Side-chain substitutions in a minibinder against a DUF4440 protein

The starting design is an 84-residue helical minibinder that rests against a DUF4440 domain-containing protein from Myxococcaceae. Every structure and binding outcome described here is computed rather than measured.

Target sequence: MRNPRSVEDVQALLSLEQAIVRAIHARDTQSLKNFMAEDFVLRGAGAEESDRAAFLTAISTLEADILSLETQNVRAHVFGETGILTGTQLARVRMADGTIINDISEFADVCQRRDGRWWVVLAHSITIPEPAPSPPA

Starting sequence: MTAREKLLRRIAFLAGYSPEMREQARRLRRLAERMGDAELRREIRRLIRAALRGPPPPARFEFGMRRELERQERELEREEEEER

In silico complex, binder last:
């Protein structure tokens, strides 16, 4: 059985991830400033990196509707003062032209405990293609 | 949907891709009333290529938009070839 502190840390990290997803869906950049460290780094495919300011600007200026934003198979791993969240994000977005994008991405969020609370300090995600249909038997 | 309507929808998609593309797309949308379809298609294609050469939207908030732009660019390329 896990010790009580480890259980508490896992629950705190899982709650943090849920709060971040809700804030992105709502475009609540003020809440996101309370979850993502000032030195936050966001990395995507192809070695592109963004800082917190760029990420918040993209959220506040997006000209699309986030119809749904969910996560699945979220796991939290605690290594002392570091926590790592992994999971799958599913997004359904309606663009201004009416195009519906159904996006699936895999992510890892690296968190640090600072002054008794968890902060996301790095996020890495990559879009994955939809599974191909199974071939006929 | 008409060819003109499809081109106007392509401009609207670009406006959602990034703040830089939003400004360019809105400018092109205003100019589109004075362009024929062939000229408008070329300008949209030029903007899409510029967007694809630049940095993508931040990850996790990108939502597969870059892949969709790549698909649209190939469609516009085929349409230009058909005009010959």
């Amino acid at each position: 059985m896990r010790n009580p502190r480890s259980v508490e840390d896992v629950q705190a990290l899982l709650s943090l991830e849920q709060a971040i997803v809700r804030a992105i869906h709502a475009r609540d950049t003020q809440s996101l400033k309370n979850f993502m460290a000032e030195d936050f780094v966001l990395r995507g495919a192809g070695a592109e990196e963004s800082d917190r300011a760029a990420f918040l600007t993209a959220i506040s200026t997006l000209e699309a509707d986030i119809l749904s934003l969910e996560t699945q198979n979220v796991r939290a791993h605690v290594f002392g003062e570091t926590g790592i969240l992994t999971g799958t994000q599913l997004a359904r977005v309606r663009m201004a032209d009416g195009t519906i994008i159904n996006d699936i991405s895999e992510f890892a969020d690296v968190c640090q405990r600072r002054d008794g609370r968890w902060w996301v300090v790095l996020a890495h995600s990559i879009t994955i293609p939809e599974p191909a249909p199974s071939p006929p038997a | 949907m008409t060819a003109r309507e499809k081109l106007l929808r392509r401009i609207a998609f670009l406006a959602g891709y990034s703040p830089e593309m939003r400004e360019q797309a809105r400018r092109l949308r205003r100019l589109a009333e004075r362009m024929g379809d062939a000229e408008l298609r070329r300008e949209i294609r030029r903007l899409i290529r510029a967007a694809l050469r630049g940095p993508p939207p931040p990850a996790r908030f990108e939502f597969g938009m870059r892949r969709e732009l790549e698909r649209q660019e190939r469609e516009l390329e085929r349409e230009e070839e058909e005009e010959r």

In the binder's first helix, Arg9, Ala12 and Phe13 gather around target Asp97, while Arg22 and Arg26 in the second form salt bridges with target Glu63. A binder loop sets Arg60 against target Asp109 and Phe61 against the hydrophobic target residues Ile24, Ala58, Ile59 and Leu62. The fourth helix follows, lying against the target's strands.

The variant with phenylalanine 13 to leucine and methionine 65 to leucine is predicted to be a far weaker binder than the start. Both original residues touch target Met95, with Phe13 also covering target Asp97, Thr99 and Ile101. The variant cannot be placed reliably; leucine may fit this patch poorly, but neither substitution can be blamed alone.

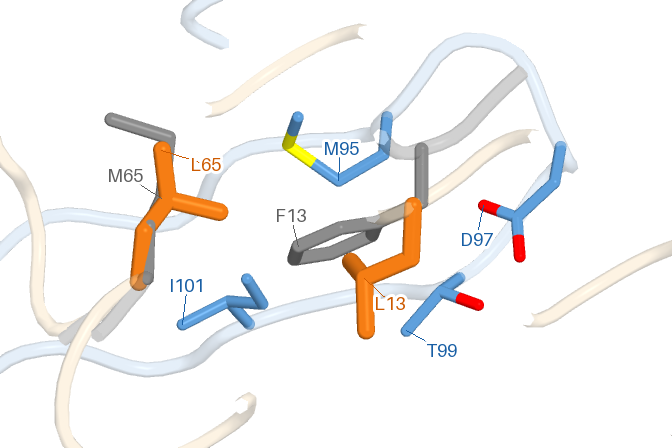
Phenylalanine 13 and methionine 65 to leucine near target Met95 and Ile101, with old side chains gray, new ones orange and target residues blue. Dashes in these pictures mark polar contacts in a single prediction; the text follows the consensus of the predictions, so the two can differ.

If arginine 9 is changed to tryptophan, binding is expected to be poorer. Arginine hydrogen-bonds to the backbone of target Asp97, whereas tryptophan lies against target Pro136, apparently an inadequate exchange for the polar contact.

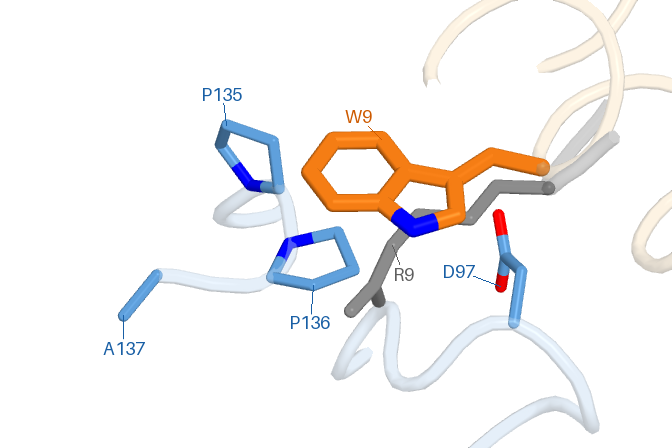
Arginine 9 to tryptophan, with target Asp97 and Pro136.

Alanine 59 to glycine with arginine 67 to glutamine is predicted to leave the binder sticking much as before. In the loop, glycine only grazes target Leu42, where alanine packed. In the fourth helix, Gln67 moves closer to target Pro129 and bonds to the backbone of target Glu130, so loss and gain may cancel. Neither is kept.

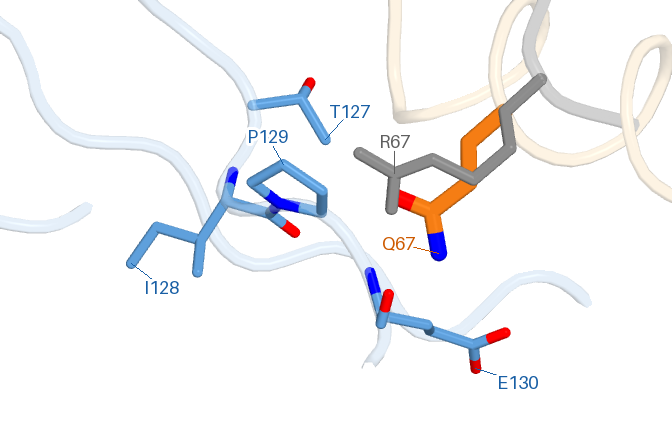
Arginine 67 to glutamine, with target Pro129 and Glu130.

The design with phenylalanine 13 to tyrosine and phenylalanine 61 to tryptophan is modelled to bind more tightly, and becomes the running best. Tyr13 retains only target Met95 and Asp97. Trp61 keeps target Ile24, reaches target Leu42, Phe55 and Ala123, and hydrogen-bonds to target Gln89. The indole's larger surface and polar nitrogen may help, though its effect is not isolated.

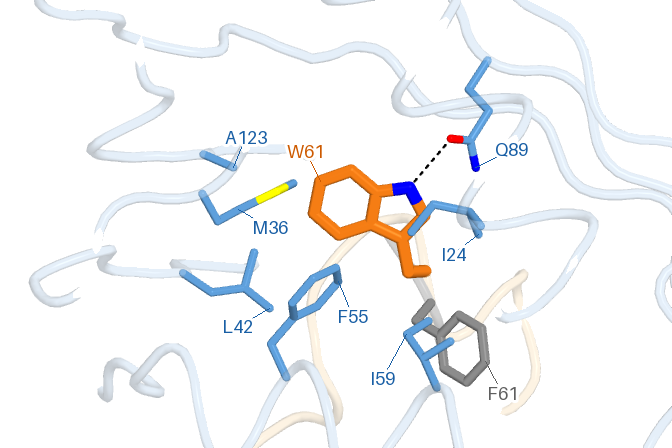
Phenylalanine 61 to tryptophan, with target Ile24, Leu42, Phe55 and Gln89.

The variant with glycine 16 to alanine and phenylalanine 63 to glutamate is predicted to be a far stronger binder, and both are carried forward. Ala16, like glycine, only brushes the target but may steady the first helix. Binder position 63 exchanges hydrophobic contacts for hydrogen bonds to the backbone and side chain of target Thr127. The binder shifts, and its Trp61 takes over target Ile66, Ala91 and Val93 from the departed phenylalanine, plausibly adding a polar anchor without uncovering that patch.

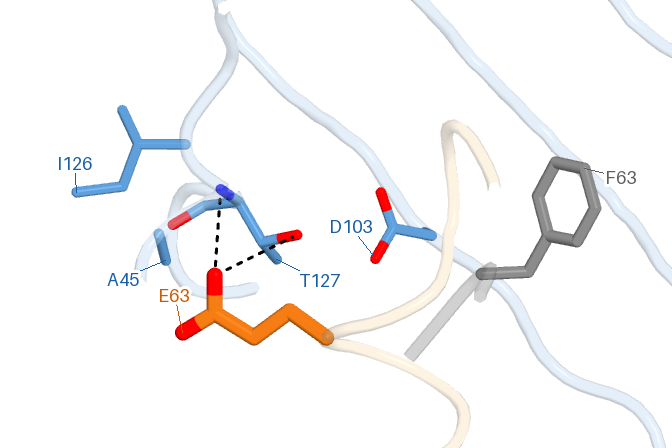
Phenylalanine 63 to glutamate near target Ala45 and Thr127, with the old binder laid onto the new pose.

If tyrosine 13 and tryptophan 61 both revert to phenylalanine, binding is expected to be comparable. The binder shifts again, with Phe13 leaving the target's Met95 patch for its Thr61 and Leu62, and Phe61 retaining target Ile24, Leu69 and Ala91. New bonds from binder Arg9 to the target backbone may compensate. The running best stands.

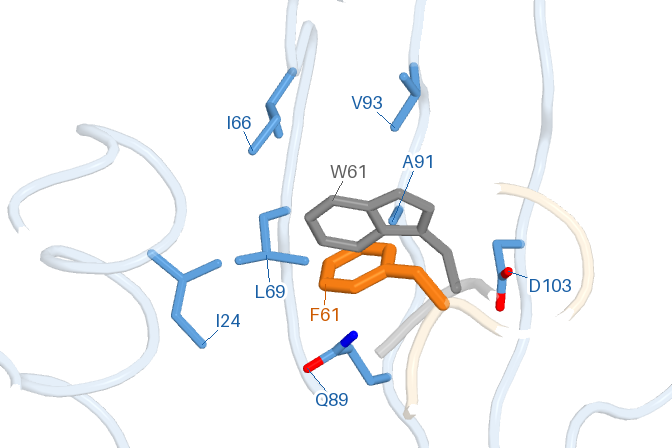
Tryptophan 61 to phenylalanine, with target Ile24, Leu69 and Ala91.

Put simply, alanine 12 to isoleucine is predicted to make the binder stick more tightly, and it is kept. The larger side chain touches target Ala96 as well as Asp97, probably covering this loop more fully, although binder Arg9 loses a salt bridge there.

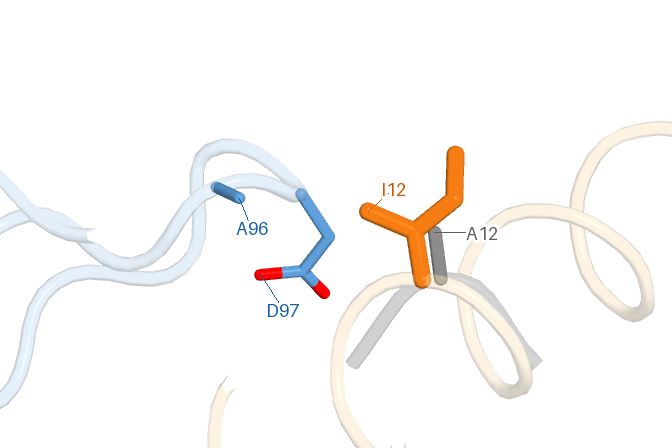
Alanine 12 to isoleucine, with target Ala96 and Asp97.

The design with proline 19 to leucine and alanine 59 to valine is modelled to bind more tightly, and becomes the running best. Leu19, in the second helix, grazes target Thr57 and Thr61, where proline had no lasting contact. Position 59 touches the target only lightly before and after. The benefit may be indirect, as binder Arg22 gains a bond to the backbone of target Thr61 and binder Arg60 settles against target Ser105 and Phe107.

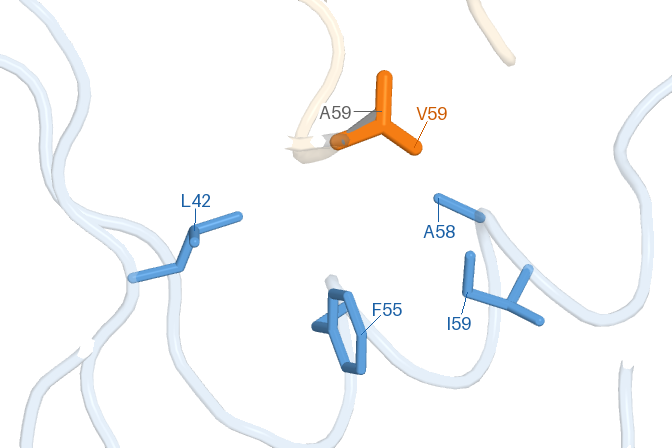
Alanine 59 to valine, with target Leu42, Ala58 and Ile59.

The variant with alanine 16 to phenylalanine and valine 59 to tyrosine is predicted to be a far weaker binder. Both rings gain contacts, Phe16 with target Ala96 and Tyr59 with target Ala58, Ile59 and Leu62. However, binder Arg22 and Arg26 lose contacts around target Glu63, suggesting that the added bulk displaces the second helix.

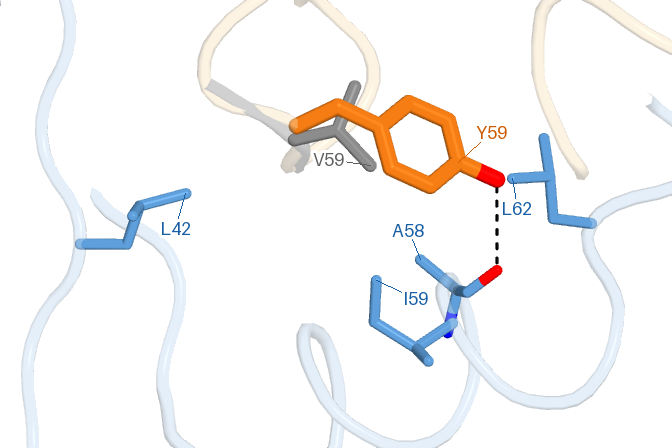
Valine 59 to tyrosine, with target Ala58, Ile59 and Leu62.

If arginine 22 is changed to threonine and glycine 64 to leucine, binding is expected to be much poorer, and no dependable pose emerges. Threonine cannot reproduce the salt bridge to target Glu63, and leucine may crowd the spot where the glycine backbone bonds to target Asp103. Either could be responsible.

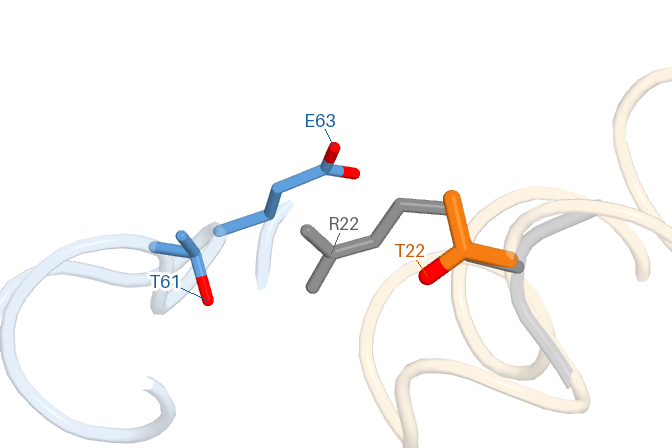
Arginine 22 to threonine near target Thr61 and Glu63, with the variant laid onto the earlier pose.

Alanine 15 to tyrosine is predicted to make the binder stick far less tightly. This first-helix alanine just reaches target Glu63, whereas tyrosine bonds to target Glu106 and touches target Ala108 in a different pose. The original arrangement may lack room for the ring.

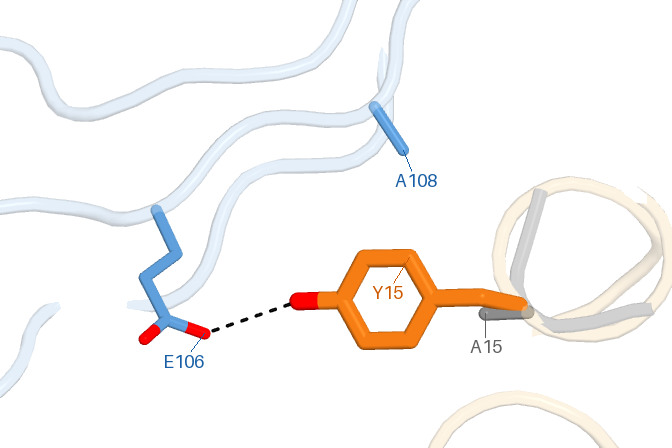
Alanine 15 to tyrosine near target Glu106 and Ala108, with the old binder laid onto the new pose.

The design with binder glutamate 63 to leucine is modelled to bind far less tightly, and its placement is uncertain. A leucine side chain cannot hydrogen-bond to target Thr127, so this single substitution supports the glutamate's role as a polar anchor.

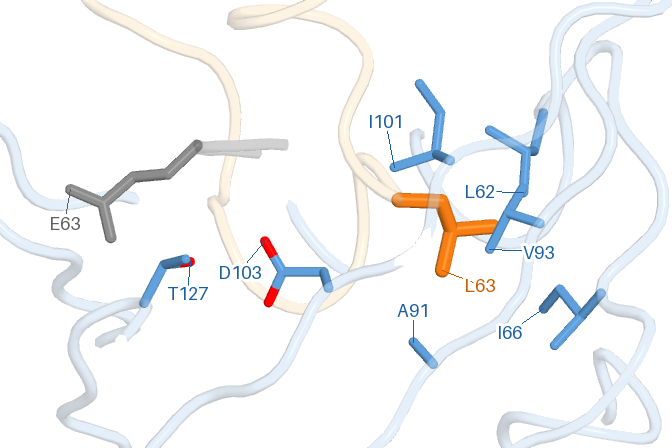
Glutamate 63 to leucine near target Val93, Asp103 and Thr127, with the variant laid onto the earlier pose.

The variant with tryptophan 61 to tyrosine and glutamate 68 to asparagine is predicted to be a far weaker binder, again without a reliable pose. Tryptophan spans target Ile24, Ile66, Ala91 and Val93, and the fourth-helix glutamate lies along target Thr99 and Ile101. The smaller replacements may fall short of these surfaces.

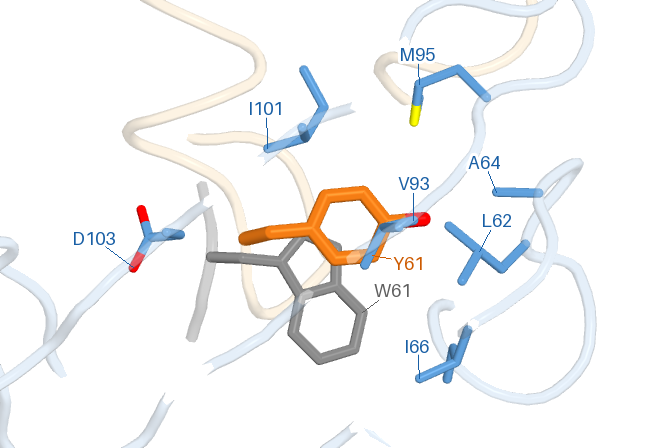
Tryptophan 61 to tyrosine near target Ile66 and Val93, with the variant laid onto the earlier pose.

If proline 56 is changed to lysine and proline 58 to serine, binding is expected to be much poorer. Pro56 rests on target Glu48 and Pro58 on target Ala54, Phe55 and Ala58. Neither replacement holds a contact and the pose shifts, suggesting that the prolines supply loop rigidity as well as packing.

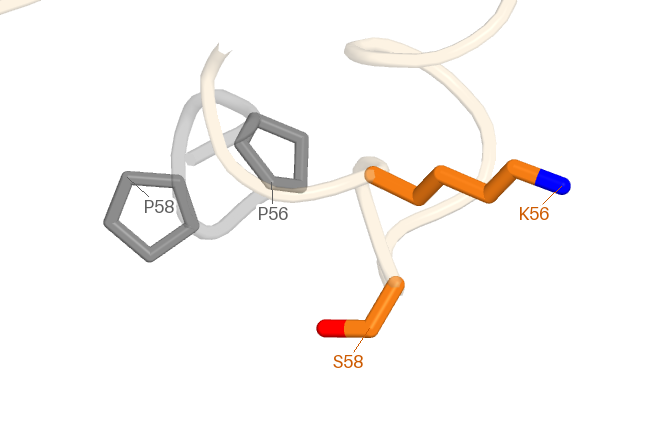
Proline 56 to lysine and proline 58 to serine, with the old binder laid onto the new pose and no target residue close enough to draw.

Reverting tyrosine 13 and tryptophan 61 to phenylalanine in the present running best is predicted to make it stick far less tightly. Both leave their patches in a different pose, Phe13 for target Phe79, Thr82 and Ile84, and Phe61 for target Gln112, Val121 and Leu122. The same pair was tolerated before binder positions 12, 19 and 59 changed, so its effect appears to depend on context.

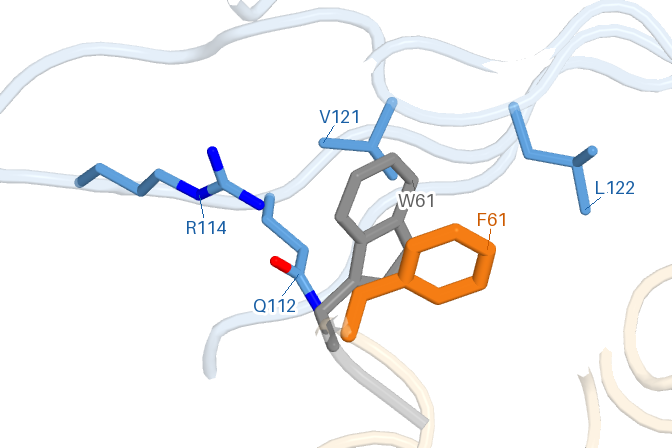
Tryptophan 61 to phenylalanine near target Gln112, Val121 and Leu122, with the old binder laid onto the new pose.

The design with arginine 60 to proline and glutamate 62 to alanine is modelled to bind about as tightly, and is not adopted. Proline trades an extensive network, including the salt bridge to target Asp109, for contact with target Phe55, while position 62 loses a glancing touch on target Gly44 and Ala45. The contacts do not explain why this costs so little.

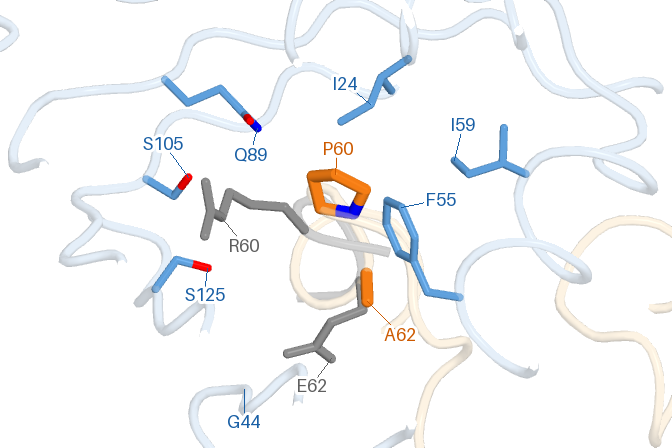
Arginine 60 to proline and glutamate 62 to alanine, with target Gly44, Phe55, Gln89 and Ser105.

The glutamine 72 to leucine variant is predicted to be a far weaker binder and cannot be placed with confidence. This fourth-helix glutamine only skims target Asp97 and Thr99, which leaves so large a loss unexplained.

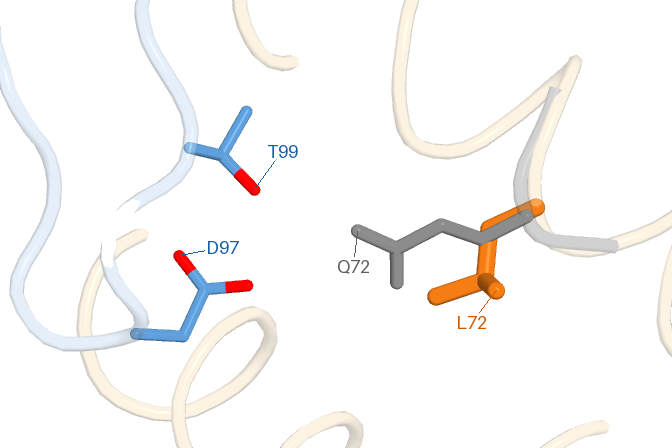
Glutamine 72 to leucine near target Asp97 and Thr99, with the variant laid onto the earlier pose.

If alanine 16 is changed to lysine and arginine 26 to glutamate, binding is expected to be much poorer. Lys16 gains a salt bridge to target Glu63, but position 26 loses its own, and binder Arg22 loses contacts with target Thr61 and Glu63. Charge repulsion at position 26 or crowding at position 16 could account for this.

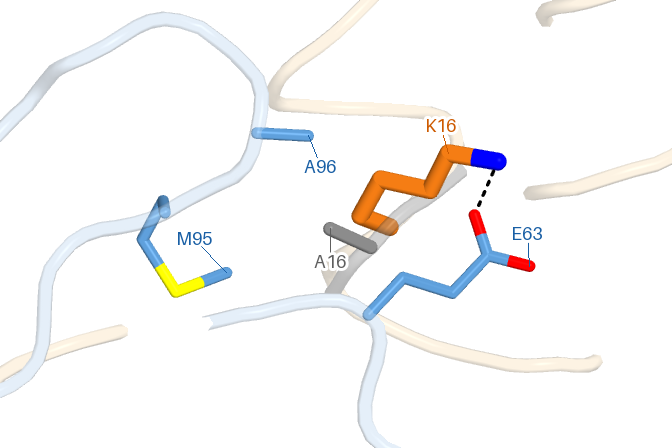
Alanine 16 to lysine, with target Glu63, Met95 and Ala96.

The best design overall carries Ile12, Tyr13, Ala16, Leu19, Val59, Trp61 and Glu63. It is predicted to bind far better than the start, with a confidently modelled interface.

Final sequence: MTAREKLLRRIIYLAAYSLEMREQARRLRRLAERMGDAELRREIRRLIRAALRGPPPPVRWEEGMRRELERQERELEREEEEER

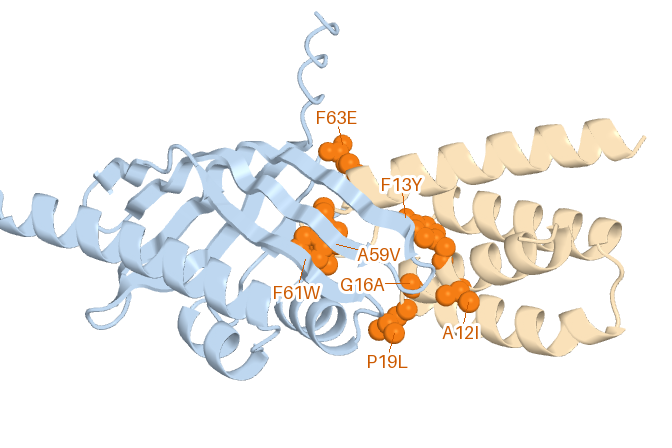
The final complex, with the target pale blue, the binder pale orange and side chains that differ from the start as orange spheres.

Against this target, the predictions favor tryptophan at binder position 61 over target Ile24, Ile66, Ala91 and Val93, and a hydrogen-bonding glutamate at binder position 63 beside target Thr127. They favor binder Arg9, Ile12 and Tyr13 around the target's Asp97 loop, and binder Arg22 and Arg26 facing target Glu63. The binder's Pro56, Pro58, Gly64, Met65 and Glu68 also appear worth keeping, although they, like Tyr13, Arg22, Arg26 and Trp61, are tested only in paired substitutions. Binder Arg60 seems replaceable despite its many contacts. The predictions disfavor tryptophan at binder position 9, leucine at 63 or 72, tyrosine at 15, and bulky residues at 16 and 59 together, where new contacts come at the expense of established ones.